Shaping a nanobody against a cupin protein

The binder covers a patch of strands and loops on a cupin type-2 domain-containing protein, with aromatic, histidine and charged side chains and the edge of a helix.

Target: MEIRRLDRANLTPAYGILGERLQPWDALNAPFEGAWCVISGGGESTPHSHHEYEIFIAMAGRSTLVVDGTSHEFIAGDIVQLPPGCTHKVVNDHQEDFEYYGIWWDSDMSDAFLARHHKEKA

Starting nanobody: QVQLQESGGGLVQAGGSLRVSCAASGRTLSNYNIAWFRQAPGKEREFLAAMYWGPGRLYGDSVRGRFTISRDYAKNSVDLQLDGLRPEDTAVYYCAAARDSGGPDRIENVDYWGQGTQVTVSS

Backbone model:
């Protein structure tokens, strides 16, 4: 069992935001990837689309999620499912930081997890 | 400071396969988009594939279906599997790191380049 806590000193710029990937992390042998994401007040993420399935989990603050040009309120406590191939960005028009988790996966990640599992049981 | 070291180049017959690897320093794979480019003699550098920092992979049209980009956490590398190789694939293959997620396929967005590895495909 390992505990990791968000440390803003570990965040790095990506997609117009600050983030820290979960992987590499040996103790987290998971069929998904993920990152802790922080958008400073007045900031926004770069618009992005991809084949992976993804969810966002809002942890703190308020934002606007724009999906294929349509705006949605996205606030702490929300969980959002993003369809593969949609274009999305997160906009923080507020003064406080907006914090969320991104978790994403595809069939290749699932296959790799199963392959590791079979080797361990052997 | 970002350091990128390509390896795995060599001579291969047409129709063959080769794996090139980009070993990256420190937390580069966690902090940058990693891309592969190539440059044939007398030509401009051509985008091949990119592994985004977050979700997403991107392939150039000329290599879609033949080349596969992957991350190897144990080796701290981003690898490019080159299948169905043709003499036209002969080039120096370069690894690149880019923080700007707006276009890791654009040369102007690359922050760091590796030294390159030669791939030669005989007919």

Nothing here is measured in a lab: structures and outcomes alike are computed. Numbering is sequential along each chain, and residues belong to the binder unless assigned to the target. Each trial mutates the reference, the best design so far, beginning with the starting nanobody.

1. Q: Can you tell whether isoleucine in place of Tyr52 leaves binding better or worse than in the reference? A: Worse, by prediction. This CDR2 tyrosine only grazes target Tyr15, yet the variant has no reliable pose. The aromatic ring may support the loop in a way that branched isoleucine cannot.

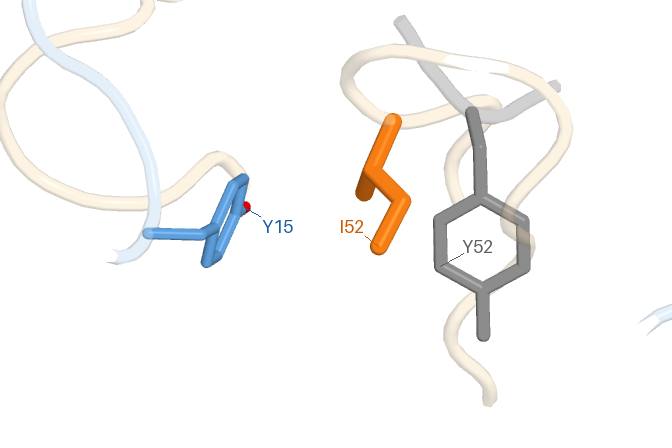
Isoleucine in place of Tyr52 near target Tyr15, with the old side chain gray, the new one orange and the target blue. These views use one predicted model apiece and draw its polar contacts as dashes; the text counts only contacts that most of the models share.

2. Q: Are aspartate in place of Asn33 and phenylalanine in place of Tyr52 predicted to strengthen or weaken binding? A: To strengthen it, and this becomes the reference. In CDR1, Asn33 has no steady partner, whereas Asp33 hydrogen-bonds to and packs against target Tyr15. Phe52 still only grazes that tyrosine, while Trp53, Gly54 and Ser101 lose contacts with it. A carboxylate suits a tyrosine hydroxyl, but neither mutation is tested alone.

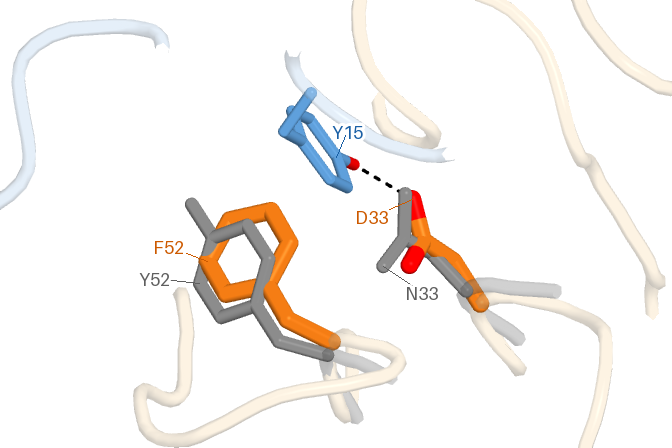
Aspartate in place of Asn33 and phenylalanine in place of Tyr52, with target Tyr15.

3. Q: Does the variant with tyrosine in place of Ser30 hold the target more tightly? A: Seemingly yes, as modelled, and it is carried forward. The small CDR1 serine hardly reaches the target, while tyrosine lies against target Arg21 and Pro24. A broad ring probably suits the flat surfaces of arginine and proline.

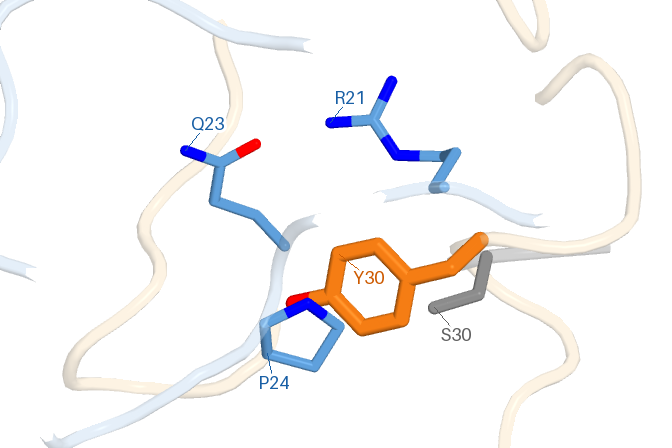
Tyrosine in place of Ser30, with target Arg21, Gln23 and Pro24.

4. Q: Does alanine in place of Arg99 leave binding better or worse? A: Neither; predicted binding is about equal, and the reference stays. The CDR3 arginine only brushes target Thr12 and Pro13, and alanine makes no steady contact, so the long side chain appears dispensable.

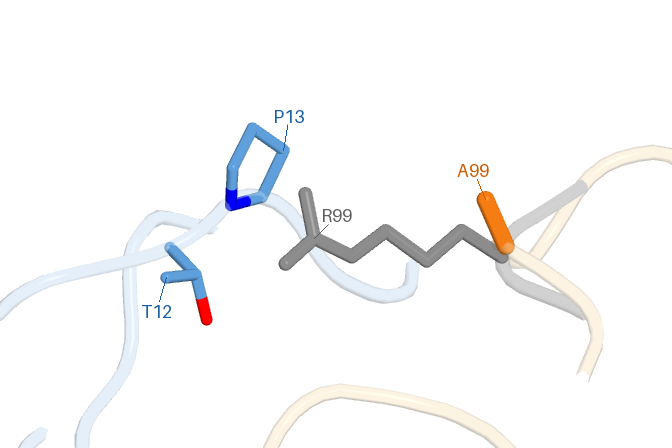
Alanine in place of Arg99, with target Thr12 and Pro13.

5. Q: Is serine in place of Leu29 predicted to strengthen or weaken binding? A: To weaken it. Neither CDR1 residue steadily touches the target, but framework Tyr73 loses its hydrogen bond to target Arg21 and its packing against target Pro24. Leucine may brace this region from within.

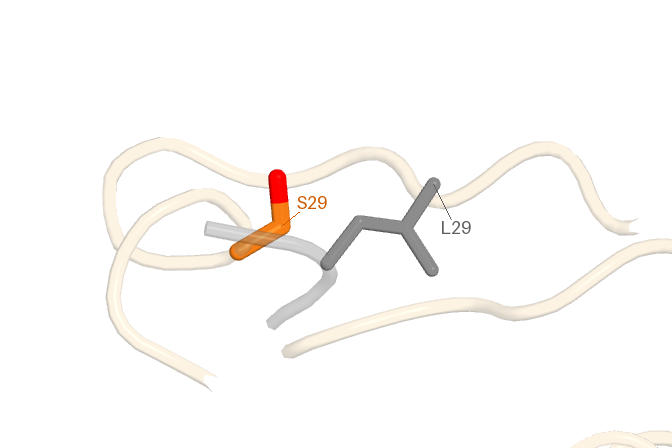
Serine in place of Leu29, with no target residue near enough to draw.

6. Q: Does aspartate in place of Asn31 tighten the hold? A: Seemingly not; the predicted grip loosens greatly. Both CDR1 residues merely skim target Thr12, so local contacts do not explain it. Farther away, Pro55 loses contacts with target His48 and Glu52, hinting that the added charge shifts the pose.

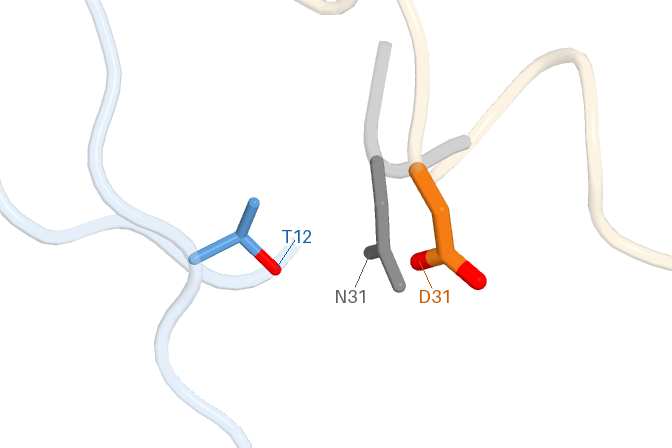
Aspartate in place of Asn31, with target Thr12.

7. Q: Is binding better or worse with serine in place of Leu29, asparagine in place of Asp100 and alanine in place of Gly102? A: Worse, by prediction. In CDR3, position 100 still only grazes target Tyr15, and position 102 still has no steady partner. Tyr73 again loses its bond to target Arg21. Ser29 is unfavorable alone, so it may account for the decline.

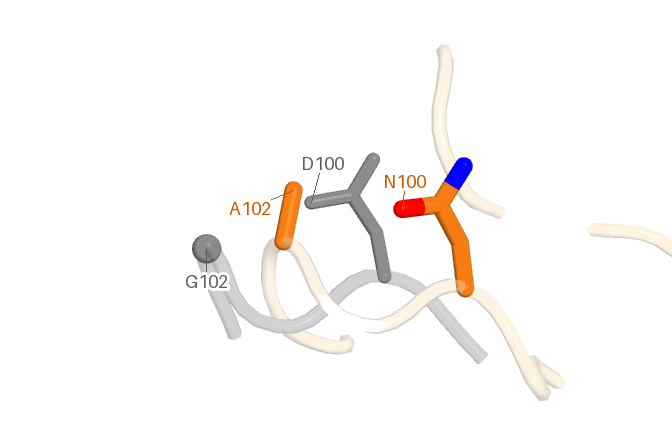
Asparagine in place of Asp100 and alanine in place of Gly102, with no target residue near enough to draw.

8. Q: Is glutamate in place of Asp33 predicted to strengthen or weaken binding? A: To weaken it greatly. Glutamate keeps both the hydrogen bond and the packing with target Tyr15, so these contacts offer no explanation. Its extra methylene may fit poorly even though the charge is unchanged.

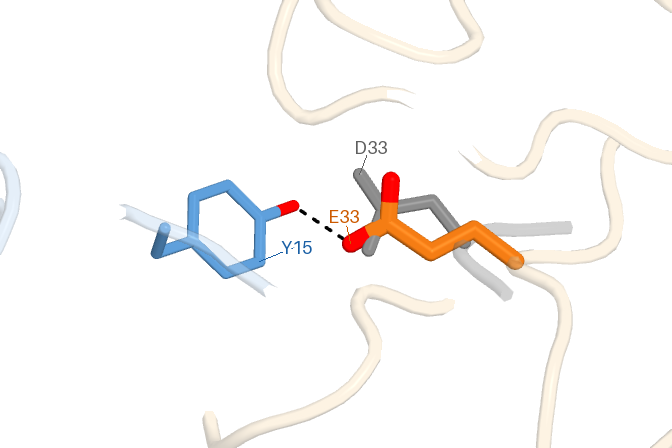
Glutamate in place of Asp33, with target Tyr15.

9. Q: Does glutamine in place of Gly56 give a tighter hold? A: Seemingly not; the predicted grip is far looser. The glycine's backbone hydrogen-bonds to target Glu52, whereas the variant finds no dependable pose. This CDR2 turn probably needs glycine's small size or backbone freedom.

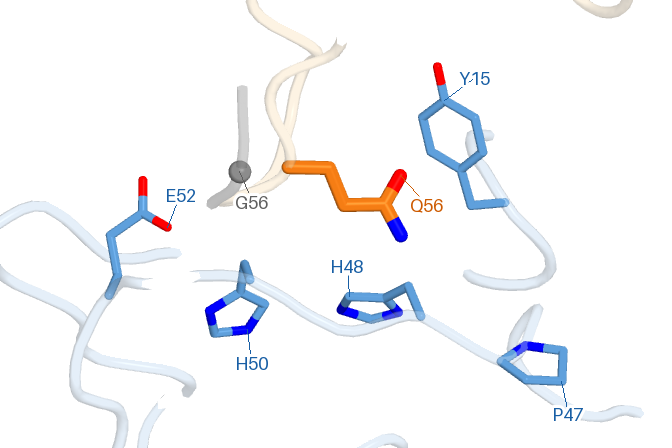
Glutamine in place of Gly56, with target Tyr15, His48, His50 and Glu52.

10. Q: Do tyrosine in place of Phe52 and glutamine in place of Pro55 leave binding better or worse? A: Far worse, as computed. Tyr52 now packs against target Tyr15. Gln55 keeps proline's contacts with target His50 and Trp104 and bonds to target Glu54, but gives up target His48 and Glu52. Losing the rigid ring in this CDR2 turn is the likelier cause, though it is not isolated.

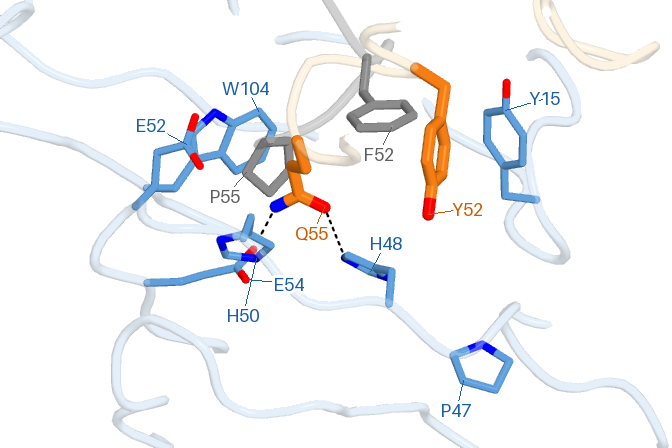
Glutamine in place of Pro55 and tyrosine in place of Phe52, with target Tyr15, His48, His50, Glu52, Glu54 and Trp104.

11. Q: Are tyrosine in place of Phe52, alanine in place of Arg99 and asparagine in place of Asp100 predicted to strengthen or weaken binding? A: To strengthen it, and all three enter the reference. Asp100 only grazes target Tyr15; Asn100 hydrogen-bonds to the backbone of target Pro13, packs against target Ala14 and Tyr15, and pairs backbones with the latter. Tyr52 also packs there, while Ala99 contributes little contact. An amide can donate hydrogen bonds where a carboxylate cannot, but Asn100 makes none of these contacts in trial 7, so credit belongs to the combination.

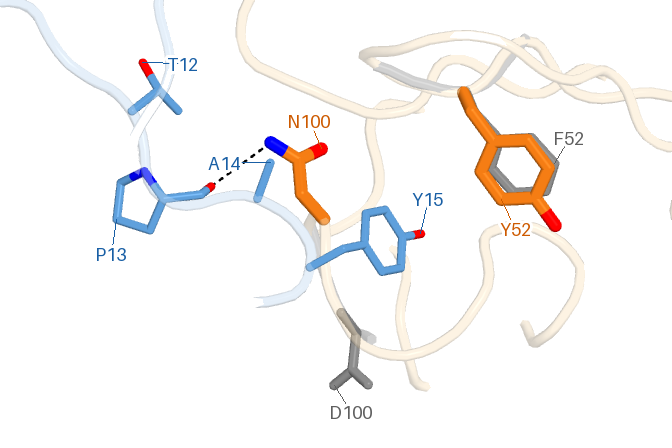
Asparagine in place of Asp100 and tyrosine in place of Phe52, with target Thr12, Pro13, Ala14 and Tyr15 and the old binder laid onto the new pose.

12. Q: Do asparagine in place of Tyr30 and alanine in place of Gly103 tighten the hold? A: Seemingly not; the modelled grip loosens. Asn30 only brushes target Arg21 and Pro24, where tyrosine packs, and CDR1's Arg27 also leaves that proline. In CDR3, Ala103 loses glycine's faint touch on target Tyr15. The missing ring plausibly matters, though the mutations come together.

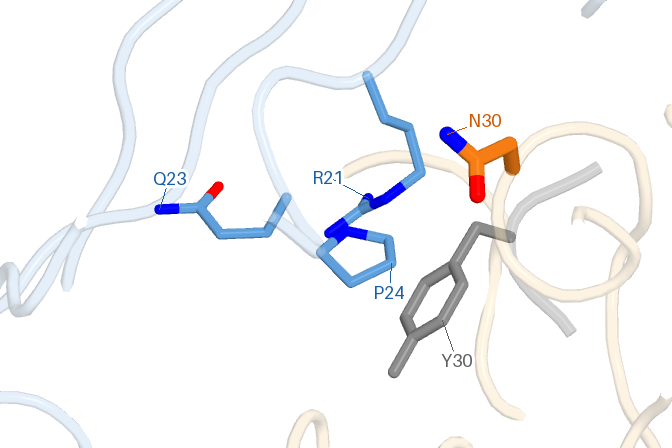
Asparagine in place of Tyr30, with target Arg21, Gln23 and Pro24.

13. Q: Is binding better or worse with lysine in place of Arg27, valine in place of Pro55 and aspartate in place of Asn100? A: Far worse, by prediction. No reliable pose emerges. The original residues meet target Pro24, the histidine-rich loop and the strand leading to target Tyr15, respectively. With all disturbed at once, no single mutation can be blamed.

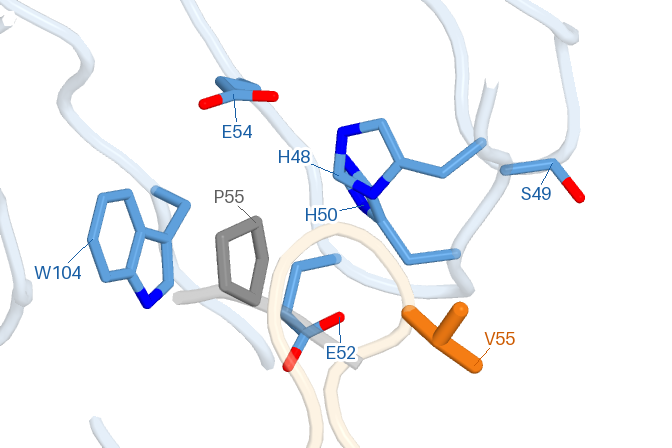
Valine in place of Pro55, laid onto the earlier pose, with target His48, His50, Glu52 and Trp104.

14. Q: Are glutamate in place of Arg57 and arginine in place of Asn100 predicted to strengthen or weaken binding? A: To weaken it. CDR2's Arg57 forms salt bridges with target Asp106 and Asp108; glutamate loses them and, despite bonding to target His51, sits near the like-charged target Glu52. Arg100 keeps most of asparagine's contacts, which makes charge reversal beside an acidic patch the likelier cause.

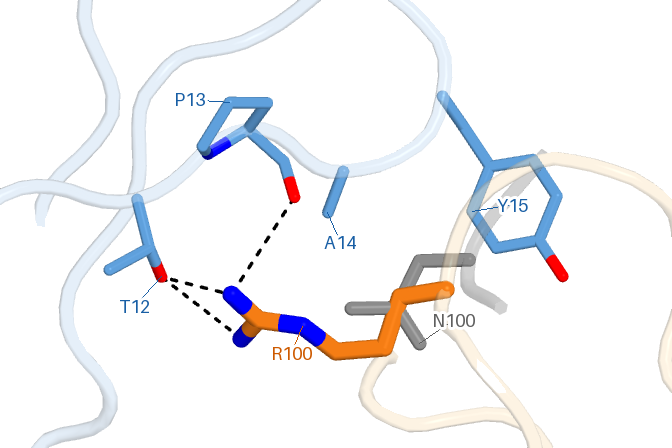
Arginine in place of Asn100, with target Thr12, Pro13, Ala14 and Tyr15.

15. Q: Do leucine in place of Tyr30 and arginine in place of Gly102 give a tighter hold? A: Seemingly not; the predicted grip loosens. Leucine still packs against target Arg21 and Pro24, and Arg102 turns a slight touch on target Tyr15 into a backbone hydrogen bond. Arg27 loses target Pro24, but the contacts do not clearly explain the result.

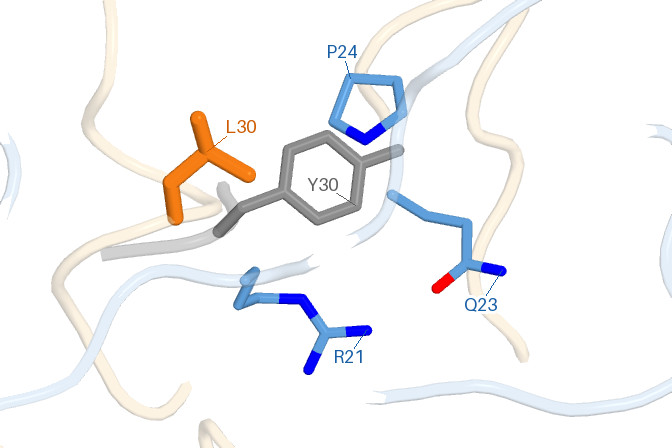
Leucine in place of Tyr30, with target Arg21, Gln23 and Pro24.

16. Q: Do valine in place of Arg27 and asparagine in place of Gly56 leave binding better or worse? A: Far worse, as computed. The reference touches target Pro24 and Glu52 through these positions, but the variant has no trustworthy pose. This echoes trial 9, so losing glycine may suffice; valine's share is unknown.

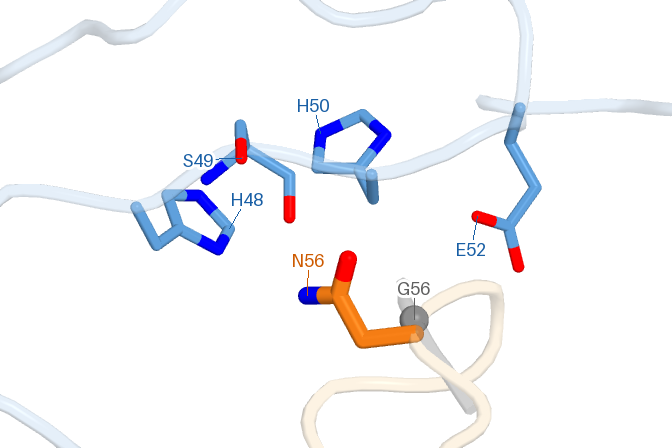
Asparagine in place of Gly56, laid onto the earlier pose, with target His48, Ser49, His50 and Glu52.

17. Q: Is histidine in place of Trp53 predicted to strengthen or weaken binding? A: To weaken it greatly. The CDR2 tryptophan spreads across target Ala14, Ile17, Gly19, Glu20, Arg21 and Ala35. Histidine keeps the backbone bond to target Arg21 but packs only against target Ala14 and Tyr15. Its smaller, more polar ring probably leaves this surface underfilled.

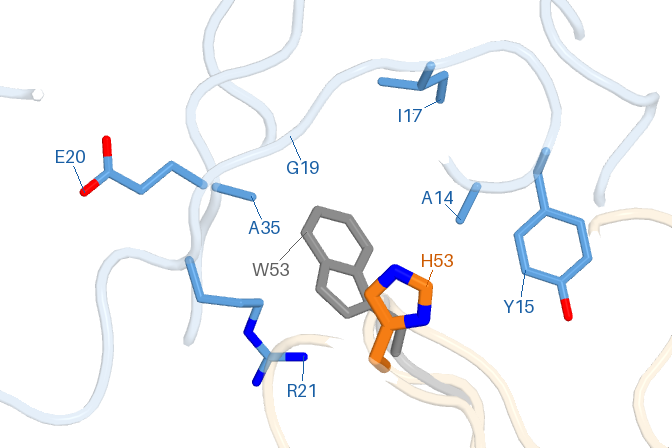
Histidine in place of Trp53, with target Ala14, Tyr15, Ile17, Gly19, Glu20, Arg21 and Ala35.

18. Q: Do leucine in place of Tyr30 and arginine in place of Ser101 tighten the hold? A: Seemingly not; the modelled grip loosens. Leucine retains tyrosine's partners, and CDR3's Arg101, like serine, only grazes target Tyr15. Arg27 again leaves target Pro24, and Asn100 loses its bond to target Pro13. Leu30 is shared with trial 15, which casts suspicion on it without isolating it.

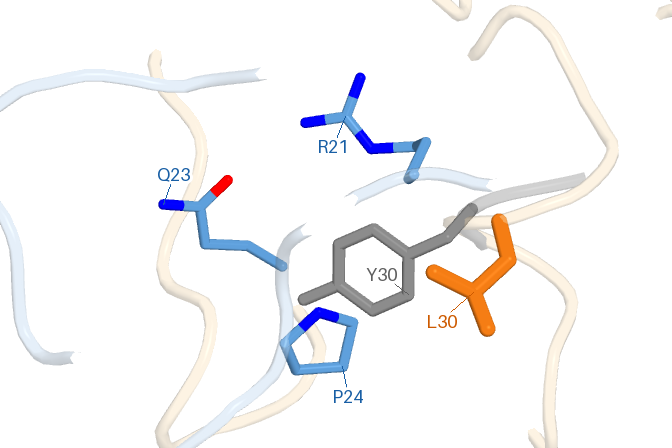
Leucine in place of Tyr30, with target Arg21, Gln23 and Pro24.

The best design comes from trial 11 and is predicted to bind far better than the start, with a confidently modelled interface. It carries Tyr30, Asp33, Ala99 and Asn100, with position 52 back to tyrosine.

Final nanobody: QVQLQESGGGLVQAGGSLRVSCAASGRTLYNYDIAWFRQAPGKEREFLAAMYWGPGRLYGDSVRGRFTISRDYAKNSVDLQLDGLRPEDTAVYYCAAAANSGGPDRIENVDYWGQGTQVTVSS

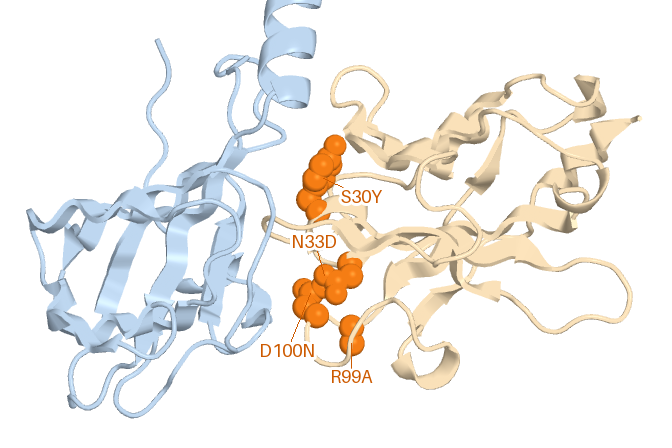
The final complex, with the target pale blue, the binder pale orange and side chains that differ from the start as orange spheres.

What does this target want? The predictions favor a CDR2 with an aromatic ring at 52, a large tryptophan at 53 across the target's strands, Pro55 and Gly56 against its histidine-rich loop, and positive Arg57 facing its aspartates. Around target Tyr15, they favor short, acidic Asp33 and, alongside Tyr52 and Ala99, an Asn100 that bonds to the target's backbone. Around target Arg21 and Pro24, they favor Tyr30, with Arg27 and framework Tyr73 adding contacts.

The predictions argue against shrinking Trp53, replacing Gly56, lengthening Asp33, making Asn31 acidic or trading Leu29 for serine, although that leucine has no steady target contact. Less certainly, because these mutations come with others, they discourage replacing Pro55 or Tyr30 and reversing the charge at 57.